Biochemist: How does a nanobody grip a surface where exposed hydrophobic side chains sit among charges of both signs? Our target is a HigA2-like helix-turn-helix domain-containing protein from Cyanophyceae.

The target sequence is MTFEESSGNVFTDLGLSNADELFRRGKIGLQVLRILKQRNLKQHEISELLDIRQQALSHLMKEEFQRFSEGKLLIFLKRLNTEIT

The starting nanobody is EVQLVESGGGVVQPGGSLRLSCAASGFTISDYPMYWYRQAAGIERELIATISRRGDTVYVDSVKGRFTISRDNSENTMYLQMNSLRAEDTGLYYCARDKGEASLDYYWGQGTLVTVSS

Predicted structure:
Amino acid sequence: MTFEESSGNVFTDLGLSNADELFRRGKIGLQVLRILKQRNLKQHEISELLDIRQQALSHLMKEEFQRFSEGKLLIFLKRLNTEIT
Amino acid sequence: EVQLVESGGGVVQPGGSLRLSCAASGFTISDYPMYWYRQAAGIERELIATISRRGDTVYVDSVKGRFTISRDNSENTMYLQMNSLRAEDTGLYYCARDKGEASLDYYWGQGTLVTVSS
């Protein structure tokens, strides 16, 4: 066992891979929502910014992060950081 | 019907480069976010790169600065340029598309094998 803790791969190798992904999605999703709530954007503005339809946005705003892949949530976060900064 | 076909995999020495292709049919590649995943033996598939409908790119830390995702909409094809390859990049590389905006189901290709060894 190596203690290369900076990589994060050691935690995946412990057989927690599904839990790892769910944890990452939750963290990313919460960060997305935190930024959205700080901005006070209207629903249609959020839909355009994240490039998703209102139905999918509704799931995101309800914190149903299990419906979104890590890749989708990372795109949302990238969009928020790019469009605002 | 939606199909994804990866190609361009092969054997390369450490430090080398490869370009993978993902040819799409049954949909217009620029209408959907697209992903590259890889799978090493004994490990679940891991996301490595994504490109949004608008062309925004996101990379995981392990490939950032070495891999570049892109697409050619006229050929309906996505690419992964892999530079400075390392032994730990060895694995089966898949392209993927979500089946829906709020869905965990994917369309997957069959994968293309990348082996980095001396």

Structural biologist: It must cover the greasy parts without leaving buried charges unpaired. All structures and binding changes here are computed, not measured. Numbering is sequential along each chain, not an antibody scheme. Mutations are always in the binder, and each candidate is compared with the baseline, the best design so far.

Biochemist: In CDR2, D56 forms a salt bridge with target R79. With D56->W, would you call the binder stronger or weaker?

Structural biologist: Weaker, by prediction. No reliable pose emerges, but losing the charge pair and adding bulk could both hurt.

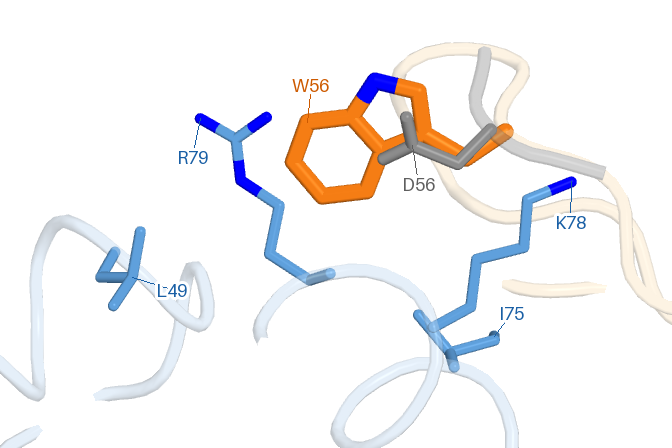
D56->W near target K78 and R79, with the old side chain gray, the new orange and target residues blue. Dashes in these pictures mark polar contacts in a single prediction; a bond that most other predictions lack is treated as absent in the text.

Biochemist: Evaluate R54->K/A102->K. CDR2's R54 pairs with target D51, hydrogen-bonds to the E48 backbone and lies against R79; CDR3's A102 touches target R67 and F68.

Structural biologist: Predicted affinity decreases. The complex cannot be placed with confidence, and either lysine could be responsible.

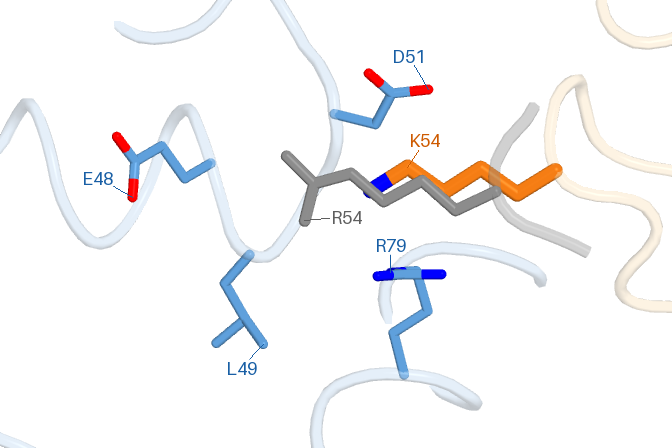
R54->K beside target E48, D51 and R79.

Biochemist: Would R54->E, replacing that same partner of target D51, bind more weakly than the baseline, or more strongly?

Structural biologist: More weakly, the prediction says. The geometry is uncertain, but target D51 and E48 would plausibly repel another carboxylate.

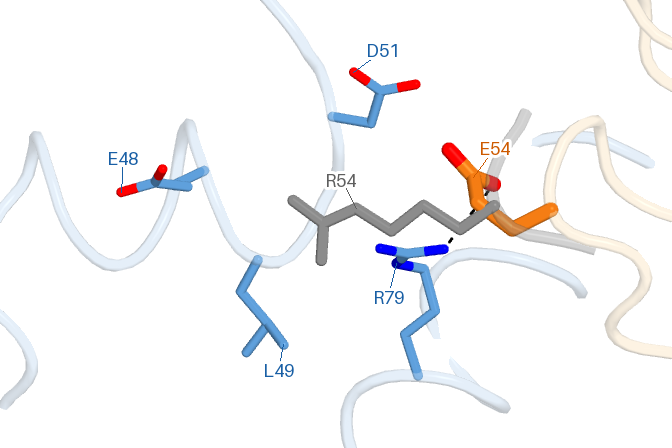
R54->E beside target E48, D51 and R79.

Biochemist: And if R54->K were made alone, stronger or weaker?

Structural biologist: Neither; predicted binding is comparable, so R54 stays. Lysine still touches target D51, though the salt bridge and the bond to E48 go, as does binder G100's bond to target K72. Positive charge may suffice here, which casts suspicion on A102->K in the earlier pair.

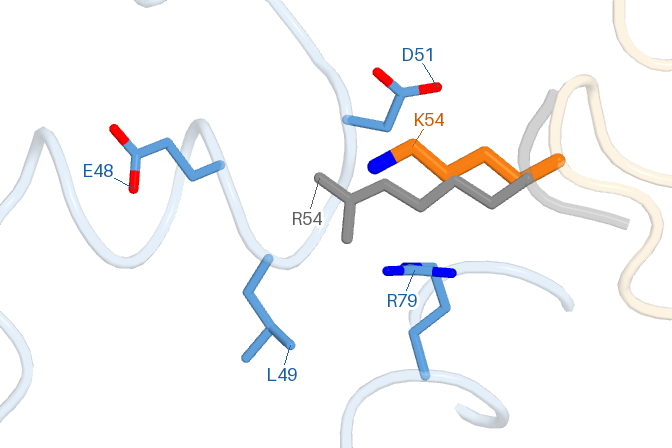
R54->K with target E48, L49, D51 and R79.

Biochemist: CDR1's Y35 rests on target G71, and CDR3's D98 pairs with target K72. What does Y35->F/D98->K do to affinity?

Structural biologist: Computed affinity falls sharply, with no dependable pose. Reversing the charge beside target K72 is a likely cause, though the lost hydroxyl may contribute.

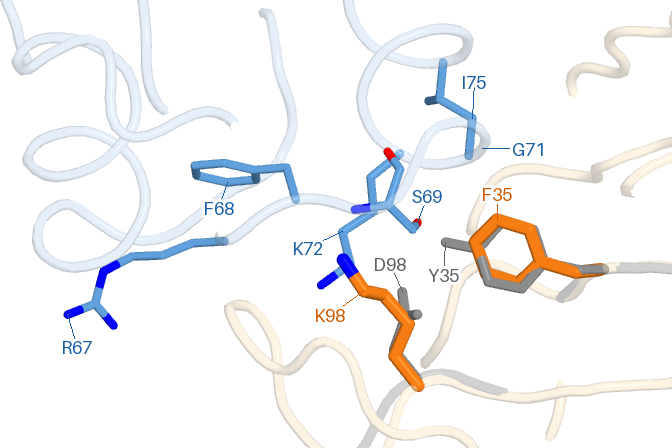
Y35->F/D98->K laid onto the earlier pose, near target S69, G71 and K72.

Biochemist: CDR3's E101 touches target I52, R53 and A56, hydrogen-bonding to R53's backbone and, through its own backbone, to K72. Would E101->I/A102->L, also replacing the alanine on target F68, bind more weakly or more strongly?

Structural biologist: More weakly, as modelled. No trustworthy contacts emerge; isoleucine cannot make glutamate's side-chain hydrogen bond, but leucine's share is unknown.

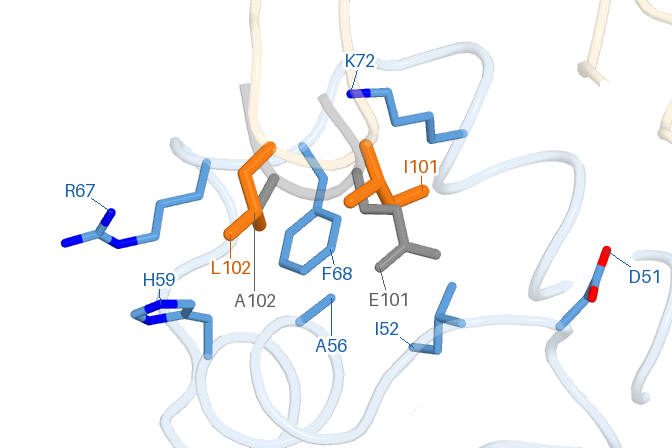
E101->I/A102->L near target I52, A56, F68 and K72.

Biochemist: P33 in CDR1 only grazes target I75. Would P33->F make a stronger or weaker binder?

Structural biologist: Much stronger, by prediction, and it becomes the baseline. F33 lies against target K72 and I75, probably covering nonpolar surface that proline hardly reaches. Other contacts adjust, with binder A102 now reaching target A56 and H59.

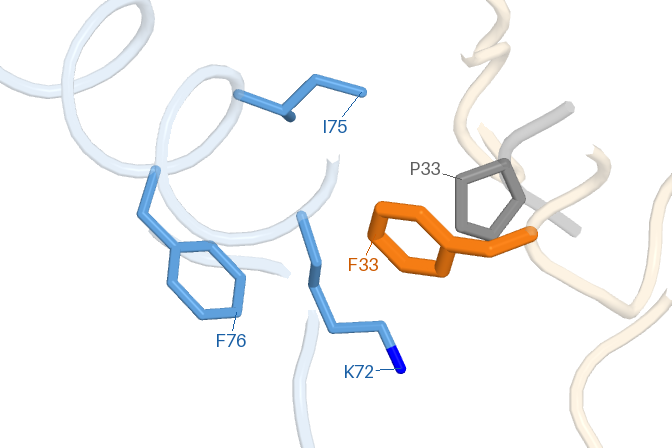
P33->F beside target K72, I75 and F76.

Biochemist: Evaluate F33->P/L104->I, which removes that ring and changes a CDR3 leucine touching target R67, F68 and S69.

Structural biologist: Modelled affinity decreases. P33 keeps target I75 but loses K72, while I104 loses target S69. Given the previous candidate, the missing ring is the likelier cause.

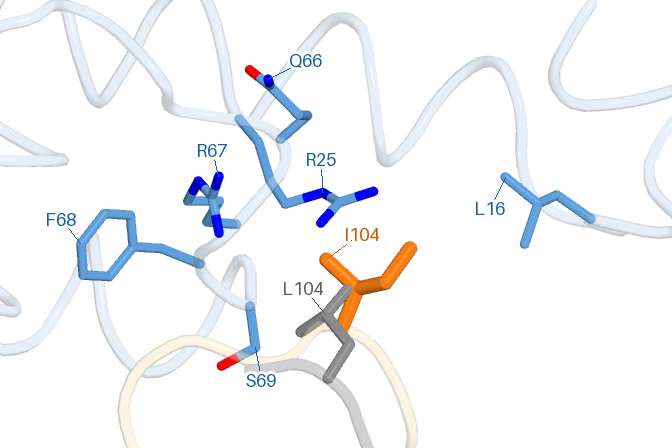
L104->I beside target R67, F68 and S69.

Biochemist: CDR2's S52 touches target I75, and A102 sits among target A56, H59, R67 and F68. Would S52->K/A102->K bind more weakly or more strongly?

Structural biologist: Far more weakly in the prediction, which finds no settled pose. Long cations may fit poorly in these small spaces, especially near target R67, but their effects are not separated.

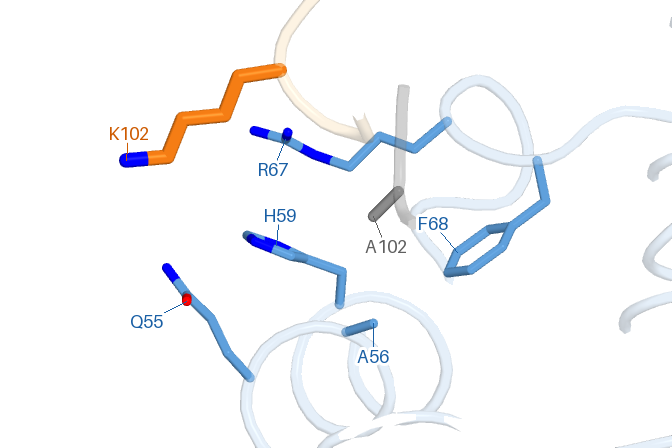
A102->K laid onto the earlier pose, near target A56, H59, R67 and F68.

Biochemist: Y35 now hydrogen-bonds to target S69, and CDR2's V58 covers target G71, L74 and I75. With Y35->R/V58->T, stronger or weaker?

Structural biologist: Much weaker, as computed. The arrangement is unresolved, so I can only infer that added charge and polarity suit this largely nonpolar patch badly.

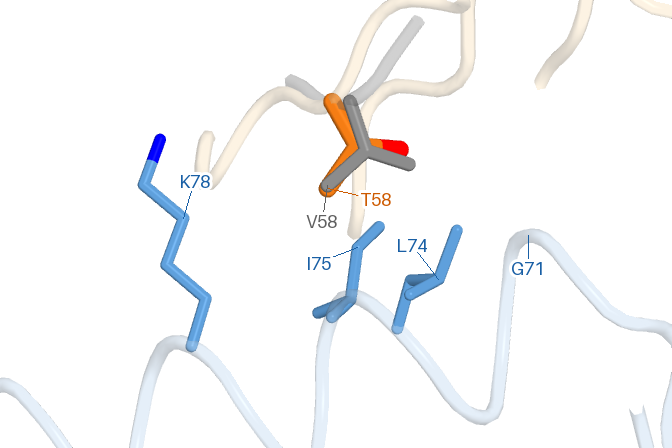
V58->T near target G71, L74, I75 and K78.

Biochemist: How does Y35->L/E101->R affect affinity? Those side chains hydrogen-bond to target S69 and the R53 backbone, respectively.

Structural biologist: Predicted affinity drops steeply. L35 merely brushes target S69 and G71, R101 hardly reaches target Q55 and R67, and binder S103 loses its backbone bond to target R67. Losing several anchors together probably explains it.

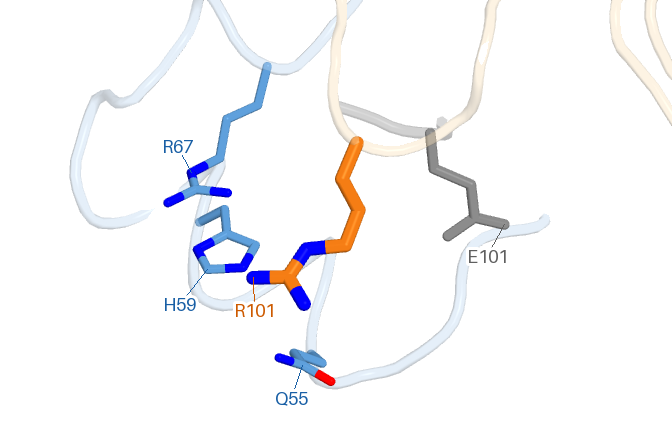
E101->R near target Q55, H59 and R67, with the old binder laid onto the new pose.

Biochemist: Would F33->P/E101->I bind more weakly or more strongly? It replaces the ring on target I75 and the glutamate on target R53.

Structural biologist: Far more weakly is the expectation, without a credible pose. Proline is already the poorer residue at 33, and removing the carboxylate may compound that.

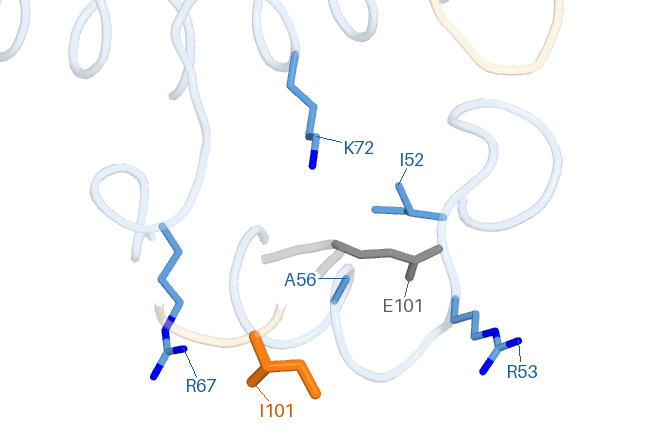
E101->I laid onto the earlier pose, near target I52, R53 and K72.

Biochemist: F33 meets target K72 and I75; V58 meets target G71, L74 and I75. Would you call F33->Y/V58->L stronger or weaker?

Structural biologist: Much weaker, by prediction. Y33 keeps both partners, L58 loses target G71, and binder S52 leaves target I75. Crowding is possible, but these modest changes do not explain so large a drop.

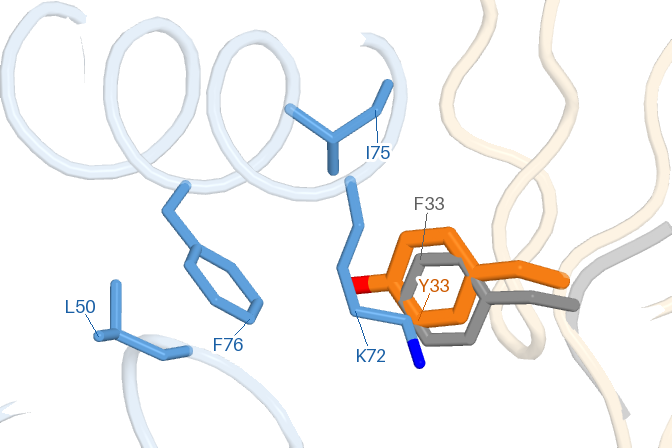
F33->Y beside target L50, K72, I75 and F76.

Biochemist: Evaluate I51->K/L104->I. CDR2's I51 has no consistent target contact, while L104 touches target R67, F68 and S69.

Structural biologist: There is no discernible effect on predicted affinity, so the baseline stands. K51 finds no regular partner either, and I104 keeps target R67 and F68, which apparently suffices.

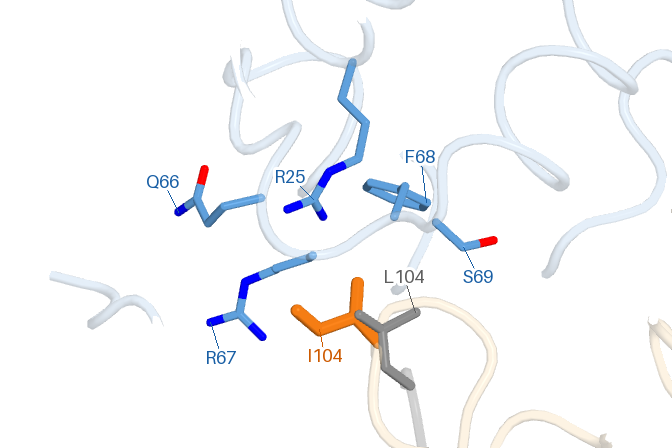
L104->I near target Q66, R67, F68 and S69.

Biochemist: Would A102->I/L104->A bind more weakly or more strongly? Both old residues touch target R67 and F68, with A102 also against target A56 and H59.

Structural biologist: More strongly, as modelled, and both mutations carry forward. I102 contacts target A56, H59 and F68, A104 keeps only target F68, and binder E101 gains target A56. Isoleucine may fill its hollow better, though neither mutation is isolated.

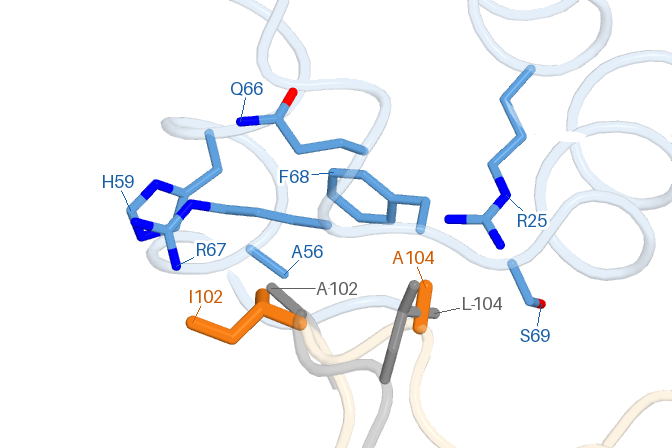
A102->I/L104->A near target A56, H59, R67 and F68.

Biochemist: V58 now touches target L74, I75 and K78, and E101 has a salt bridge with target R53. With V58->A/E101->S, stronger or weaker?

Structural biologist: Weaker, by prediction. A58 loses target K78, and S101 retains only its backbone bond to target K72. Both side chains seem too short for their former partners.

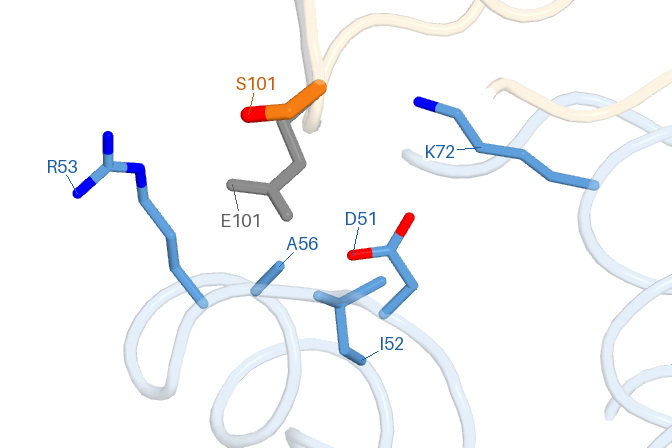
E101->S near target I52, R53, A56 and K72.

Biochemist: In CDR3, S103 bonds backbone to backbone with target R67, and A104 touches target F68. Evaluate S103->D/A104->P.

Structural biologist: Predicted affinity increases, making this the baseline. D103 keeps the backbone bond and adds a salt bridge to target R67, while P104 contacts target R67, F68 and S69. Charge pairing and a stiffer loop could each help.

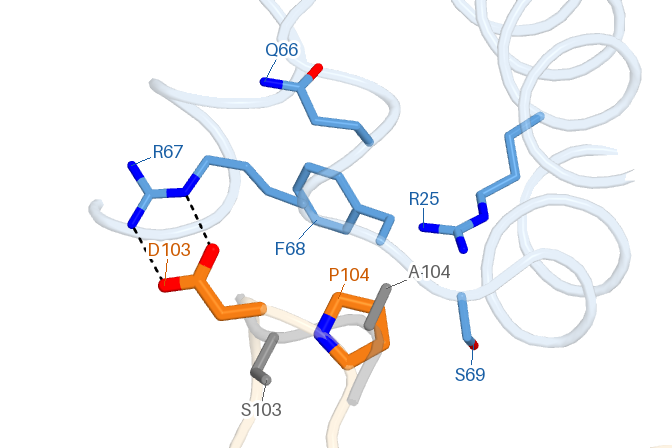
S103->D/A104->P beside target R67, F68 and S69.

Biochemist: E101 and D103 pair with target R53 and R67, respectively. Would E101->I/D103->S bind more weakly or more strongly?

Structural biologist: Far more weakly, as computed. Their own backbones still hydrogen-bond, but both salt bridges vanish, and binder I102 and P104 lose target F68. The acids may help seat the whole loop.

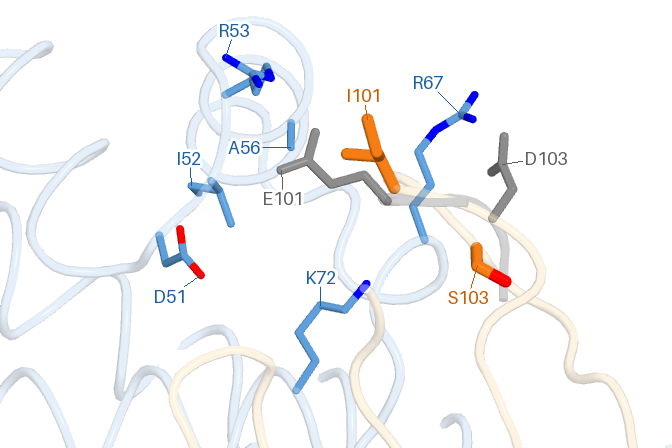
E101->I/D103->S near target R53, R67 and K72.

Biochemist: CDR2's T50 lies against target G71 and I75. If T50->D were made, stronger or weaker?

Structural biologist: Weaker, by prediction. D50 still touches target I75, but the pose shifts: binder F33 moves off I75 toward target D51, I52 and F76, and binder Y35 loses target S69. Burying a carboxylate against nonpolar surface is probably costly.

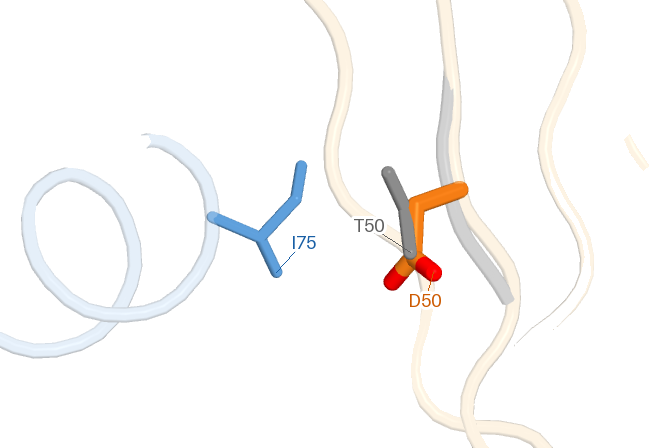
T50->D beside target I75, with the old binder laid onto the new pose.

Biochemist: Which design is best overall?

Structural biologist: The one carrying P33->F/A102->I/S103->D/A104->P, predicted to bind far better than the start, with a confidently modelled interface.

Its sequence is EVQLVESGGGVVQPGGSLRLSCAASGFTISDYFMYWYRQAAGIERELIATISRRGDTVYVDSVKGRFTISRDNSENTMYLQMNSLRAEDTGLYYCARDKGEIDPDYYWGQGTLVTVSS

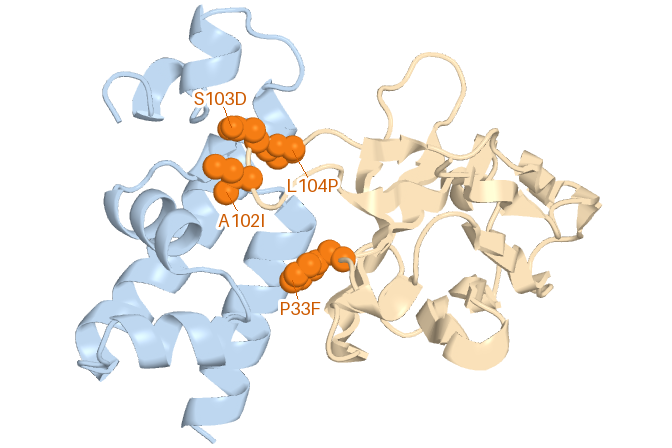
The whole final complex, target pale blue and binder pale orange, with side chains that differ from the start as orange spheres.

Biochemist: So what does this target want from a binder?

Structural biologist: The predictions favor a close, uncharged fit around target I75 and its neighbours, supplied by binder F33, Y35, T50, S52 and V58. Phenylalanine at 33 is the one gain traced to a single mutation. Around that patch they favor complementary charges: binder D56, D98, E101 and D103 facing target R79, K72, R53 and R67, respectively, and arginine or lysine at binder 54 near target D51. Against target F68 they favor nonpolar I102 and P104, each supported only as part of a pair.

They disfavor acids at binder 50 or 54 and tryptophan at 56. On the less direct evidence of paired mutations, they also argue against replacing E101, putting lysine at 98 or 102, and adding bulk or positive charge over the hydrophobic patch.